# Substitutions in a minibinder against a DUF3800 protein

The target is a DUF3800 domain-containing protein from Lactobacillaceae.

Target sequence: MGETMAIYIDDTGQLHPNYKKGSVFLYAGFWTPYEKMDEIKRFYGVLRRQIFHTSREVKGSQMDEKIKLQIIRRIKNKFPDNFHPIFVAVKVPILTINFSSKQSVQLHKNYLLRRFVETAIQDKRAKCGDRFDHVHVYIDDQSKTRLHNRDSLGRYLNKSAKHMYFWNKYQKTSAAKFTVSYEDSQYDNGIQLADVLANTKGHYYNGTVKSTLVQDRFKSIGIDAPLKLPKNWTH

Starting binder sequence: DNISDEALDLRILYYLSRINKSSDPEEREAIMRQLKETVRKYGEKGRRIFDRRLEEFPEVKEEVLAFIDQ

All structures and binding outcomes here are computed, not measured.

## Along the binder's first helix

Problem: Binder Ser17 hydrogen-bonds to target Asp64. Could you tell me whether p.Ser17Asn improves predicted affinity?

Solution: No, predicted affinity drops, and the starting binder remains the working design. The candidate cannot be placed reliably on the target. Asparagine may be too long to reproduce serine's hydrogen bond.

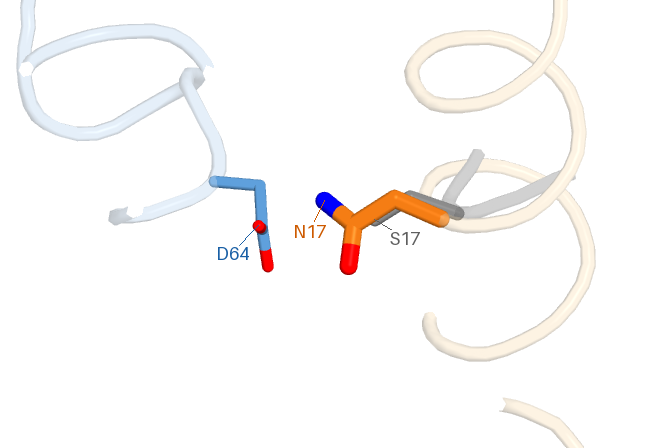
Substitution p.Ser17Asn near target Asp64, with the old side chain gray, the new one orange and the target blue. The close-ups each come from a single predicted structure, whose polar contacts are dashed; the description keeps to bonds found in a majority of the models.

Problem: Binder Glu6 grazes target Gln70, Arg73 and Arg74. How would you describe the impact of p.Glu6Gly on modelled binding?

Solution: Positive, most likely, and this candidate becomes the working design. Gly6 only brushes target Arg74, so the benefit may come from removing an acid that suits this spot poorly despite the nearby arginines.

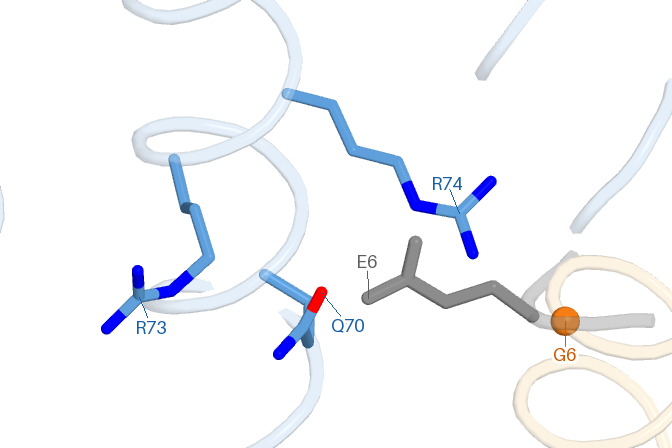
Substitution p.Glu6Gly with target Gln70, Arg73 and Arg74.

Problem: Binder Tyr14 rests against target Phe52 and Ile67. Does p.Tyr14Arg leave the target bound more firmly in the model?

Solution: No, far less firmly than predicted for the working design. No dependable binding arrangement emerges, probably because charged arginine is a poor partner for these hydrophobic residues.

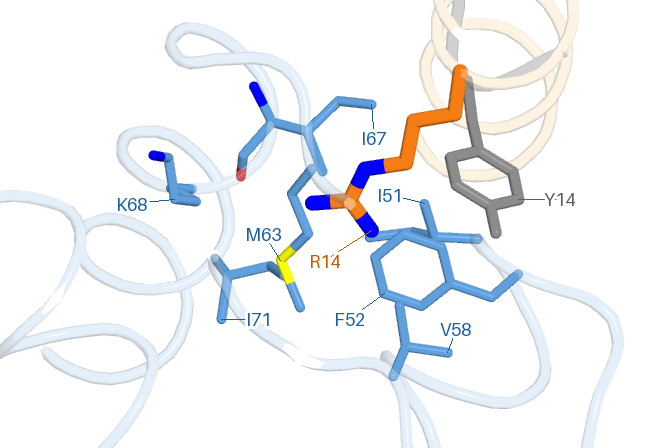
Substitution p.Tyr14Arg overlaid on the earlier pose, with target residues including Phe52 and Ile67.

Problem: Binder Arg18 only just reaches target Gln62. Is p.Arg18Gln expected to increase affinity?

Solution: No; a decrease is expected. Gln18 keeps the same marginal contact, so the contacts do not explain the loss.

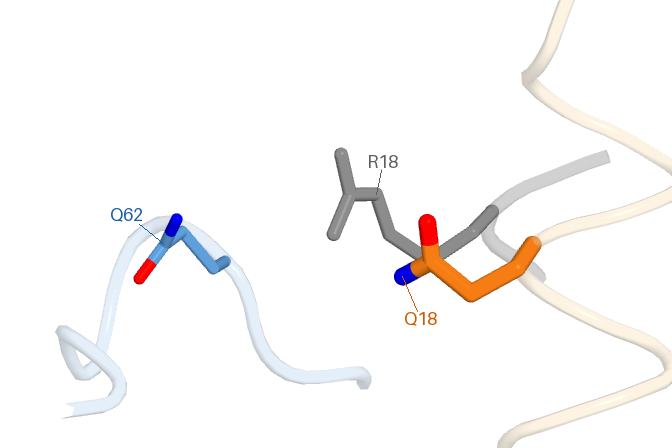
Substitution p.Arg18Gln beside target Gln62.

Problem: Binder Leu13 lies against target Asp64, Lys66 and Ile67. Does p.Leu13Val strengthen or weaken the modelled complex?

Solution: It is predicted to weaken it. Val13 retains target Lys66 and Ile67 but loses Asp64. Elsewhere, binder Ile3 gains contact with target Gln50, while binder Ser17 and Lys21 gain a hydrogen bond and a salt bridge, respectively, to target Asp64. Valine's shorter reach and lower helix propensity may outweigh those additions.

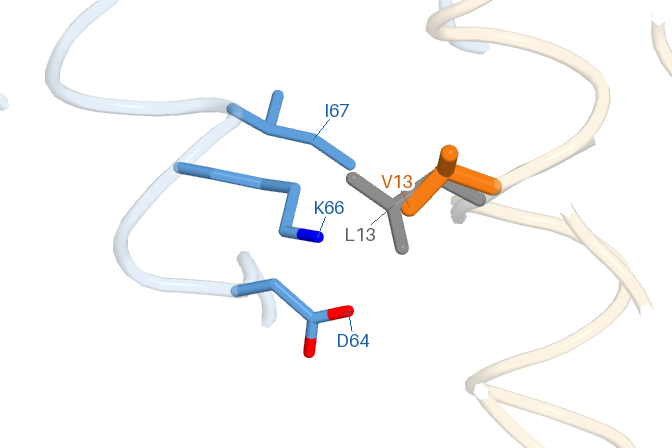
Substitution p.Leu13Val with target Asp64, Lys66 and Ile67.

Problem: Binder Gly6 makes glancing contact with target Arg74. Could you say whether p.Gly6Asp improves computed affinity?

Solution: No, computed affinity drops sharply, and the candidate's placement is uncertain. Both acids fare worse than glycine here, suggesting that a neighbouring arginine is not enough to make a carboxylate welcome.

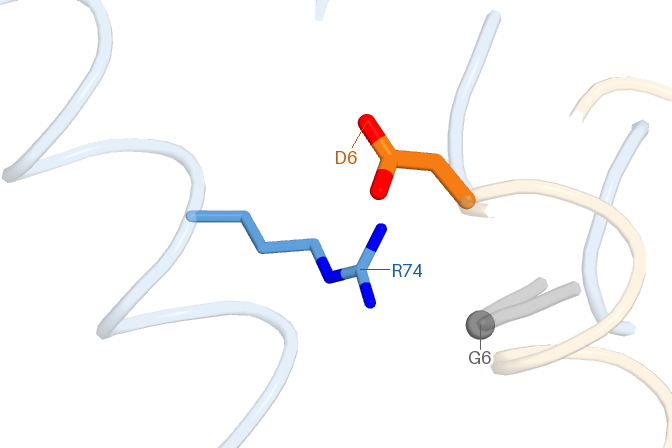
Substitution p.Gly6Asp beside target Arg74.

## The binder's second helix

Problem: Binder Ala30 has no lasting contact with the target. What impact does p.Ala30Glu have on predicted binding?

Solution: Negligible, most likely, and the working design keeps alanine. Glu30 also makes no consistent contact, which probably explains why the charge is tolerated.

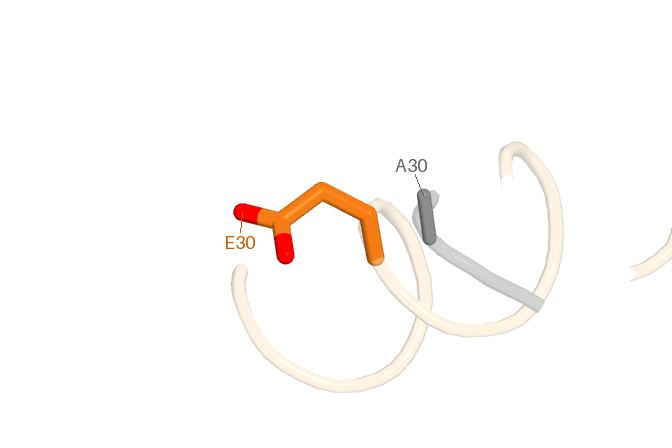
Substitution p.Ala30Glu, with no target residue close enough to draw.

## The middle of the binder's first helix

Problem: Binder Arg11 hydrogen-bonds to the backbone of target Gln50 and leans on target Ile51 and His53. Is the target predicted to be held more firmly with p.Arg11Asn?

Solution: No, less firmly, according to the model. Asn11 hydrogen-bonds to the backbone of target Ile51 instead, and the packing disappears. The short amide probably cannot replace the surface that arginine supplies.

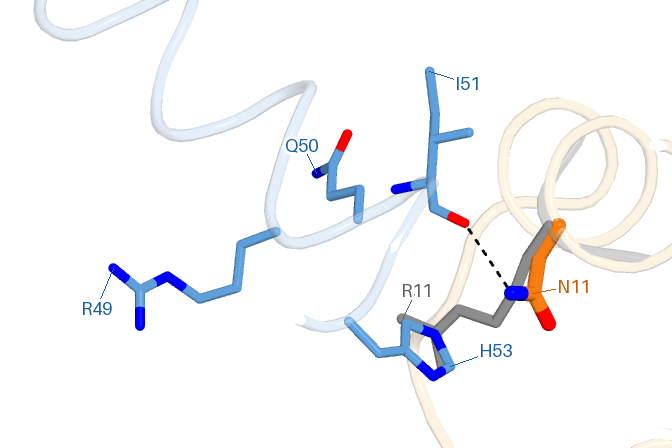
Substitution p.Arg11Asn with target Arg49, Gln50, Ile51 and His53.

Problem: Binder Tyr14 covers target Phe52 and Ile67. Should we expect higher affinity from p.Tyr14Asp?

Solution: No; a large decrease is expected, with no trustworthy structure for the complex. Since either charge does badly here, the likely cause is the loss of the ring's hydrophobic packing.

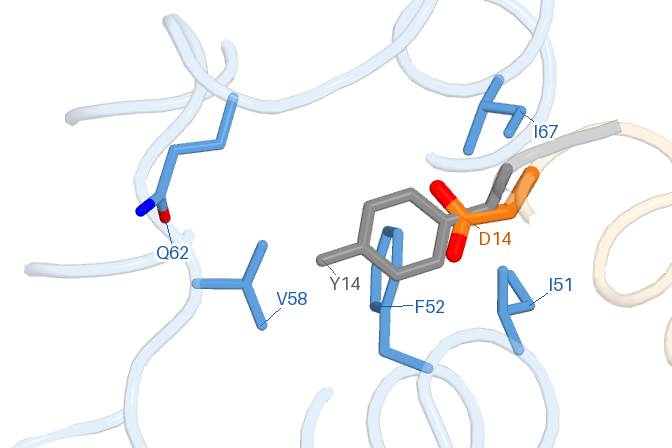
Substitution p.Tyr14Asp with target residues including Ile51, Phe52 and Ile67.

Problem: Binder Leu10 nestles against target Ile51, Ile67 and Gln70. Does p.Leu10Glu make the predicted complex stronger or weaker?

Solution: Much weaker, in the prediction, and the candidate finds no convincing position. Burying a carboxylate against isoleucines would cost it its surrounding water without supplying an opposite charge.

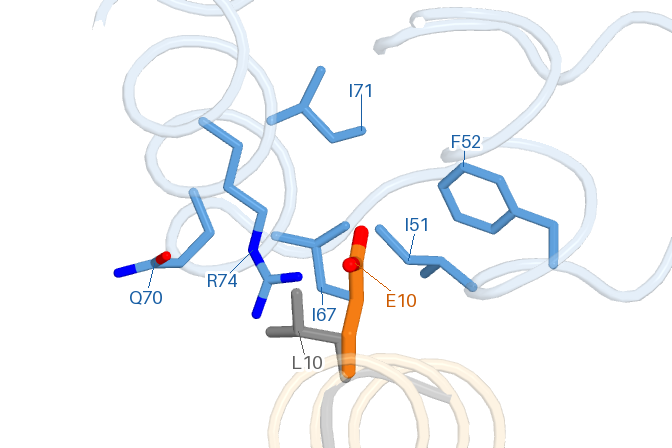
Substitution p.Leu10Glu overlaid on the earlier pose, with target residues including Ile51, Ile67 and Gln70.

Problem: Binder Tyr15 skims target His53. Can you tell me whether p.Tyr15His improves modelled affinity?

Solution: No, modelled affinity falls. His15 has no persistent target contact, although binder Ser4 gains a hydrogen bond to target Arg74. These small shifts leave the decline unexplained.

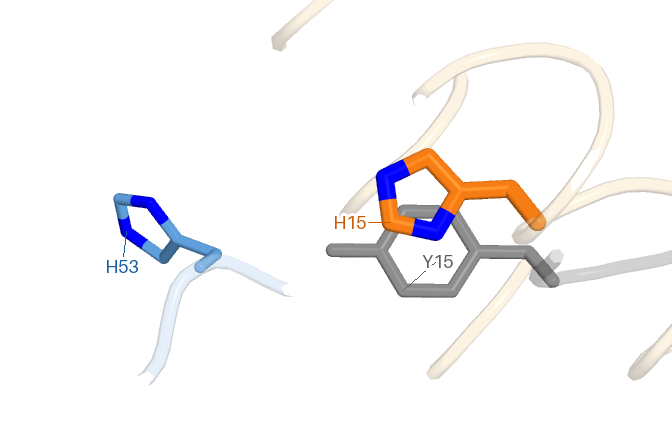
Substitution p.Tyr15His near target His53.

Problem: Binder Arg11 runs along target Ile51 and His53 and hydrogen-bonds to the target's Gln50 backbone. How would you describe the predicted effect of p.Arg11Lys on binding?

Solution: Strongly negative, most likely, with no reliable docking. Lysine preserves the charge, so this position appears to depend on arginine's flat guanidinium group, with its reach and multiple hydrogen-bond donors.

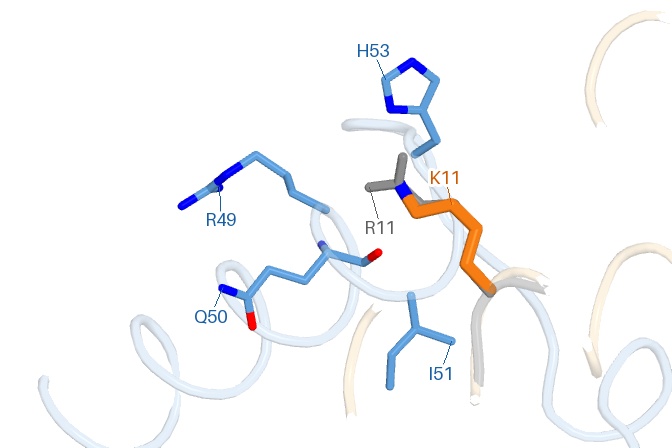
Substitution p.Arg11Lys overlaid on the earlier pose, with target Arg49, Gln50, Ile51 and His53.

## The target surface from Asp64 to Arg74

Problem: Binder Leu13 contacts target Asp64, Lys66 and Ile67. Does p.Leu13Lys give a firmer predicted hold than the working design has?

Solution: No, the predicted hold is far looser, and the binding geometry is unresolved. Repulsion from target Lys66 and poorer packing against target Ile67 are plausible causes.

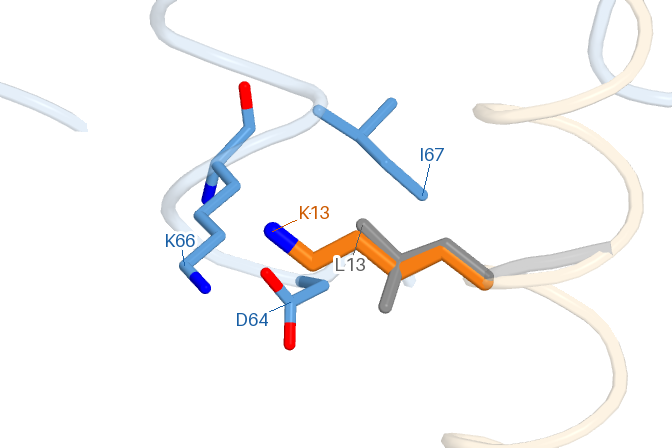
Substitution p.Leu13Lys overlaid on the earlier pose, with target Asp64, Lys66 and Ile67.

Problem: With binder Leu13 still against target Asp64, Lys66 and Ile67, is p.Leu13Phe expected to raise affinity?

Solution: Yes, an increase is expected, and Phe13 joins Gly6 in the working design. The ring meets the same target residues and may cover them more fully. Elsewhere, target Gln50 gains a backbone hydrogen bond from binder Asn2 and packing from binder Ile3, and binder Ser17 gains a hydrogen bond to target Asp64. The Ile3 and Ser17 contacts also appear with valine, so the larger nonpolar surface seems the better explanation.

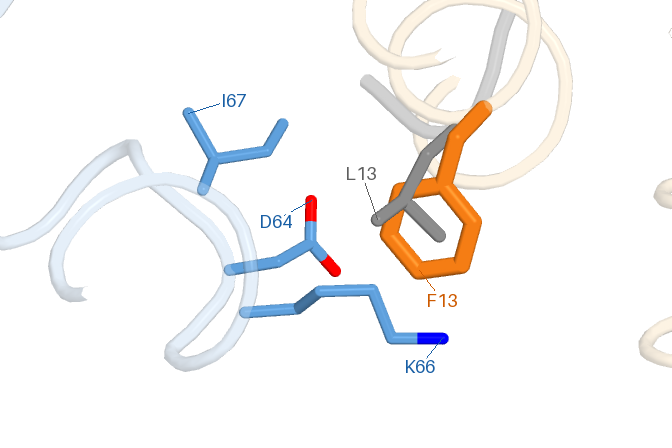
Substitution p.Leu13Phe with target Asp64, Lys66 and Ile67.

Problem: Binder Gly6 scarcely meets target Arg74. Does p.Gly6Trp strengthen or weaken the computed complex?

Solution: It is predicted to strengthen it greatly, and Trp6 enters the working design. Tryptophan settles against target Leu47, Ile51, Gln70 and Arg74 and hydrogen-bonds to that glutamine. It seems to fill a partly hydrophobic space that glycine leaves empty and acids suit poorly.

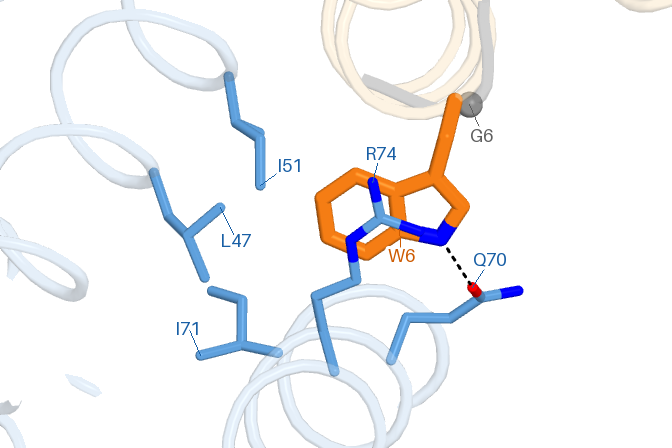
Substitution p.Gly6Trp with target Leu47, Ile51, Gln70, Ile71 and Arg74.

## The whole interface

The best design carries p.Glu6Trp, reached by way of glycine, and p.Leu13Phe. It is predicted to bind far better than the starting binder, and its interface is modelled with confidence.

Final binder sequence: DNISDWALDLRIFYYLSRINKSSDPEEREAIMRQLKETVRKYGEKGRRIFDRRLEEFPEVKEEVLAFIDQ

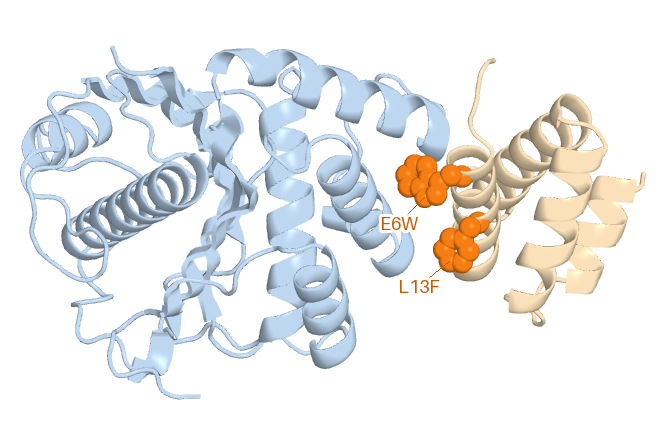
The final complex, with the target pale blue, the binder pale orange and the side chains that differ from the start as orange spheres.

The predictions favor a hydrophobic stripe along the binder's first helix: tryptophan at 6, leucine at 10, phenylalanine at 13 and tyrosine at 14, together covering target Leu47, Ile51, Phe52 and Ile67. Beside it, they favor arginine at binder position 11, which hydrogen-bonds to the backbone of target Arg49 and Gln50, and a small hydroxyl at 17 facing target Asp64. Binder Tyr15 and Arg18 are preferred to the replacements tried, for unclear reasons. Binder Lys21 and Glu56 form salt bridges with target Asp64 and Lys66, respectively, though no candidate tests their value.

In the binder, the predictions argue against acids at 6 and 10, either charge at 14, valine or lysine at 13, asparagine at 17, and replacing Arg11 with asparagine or even lysine.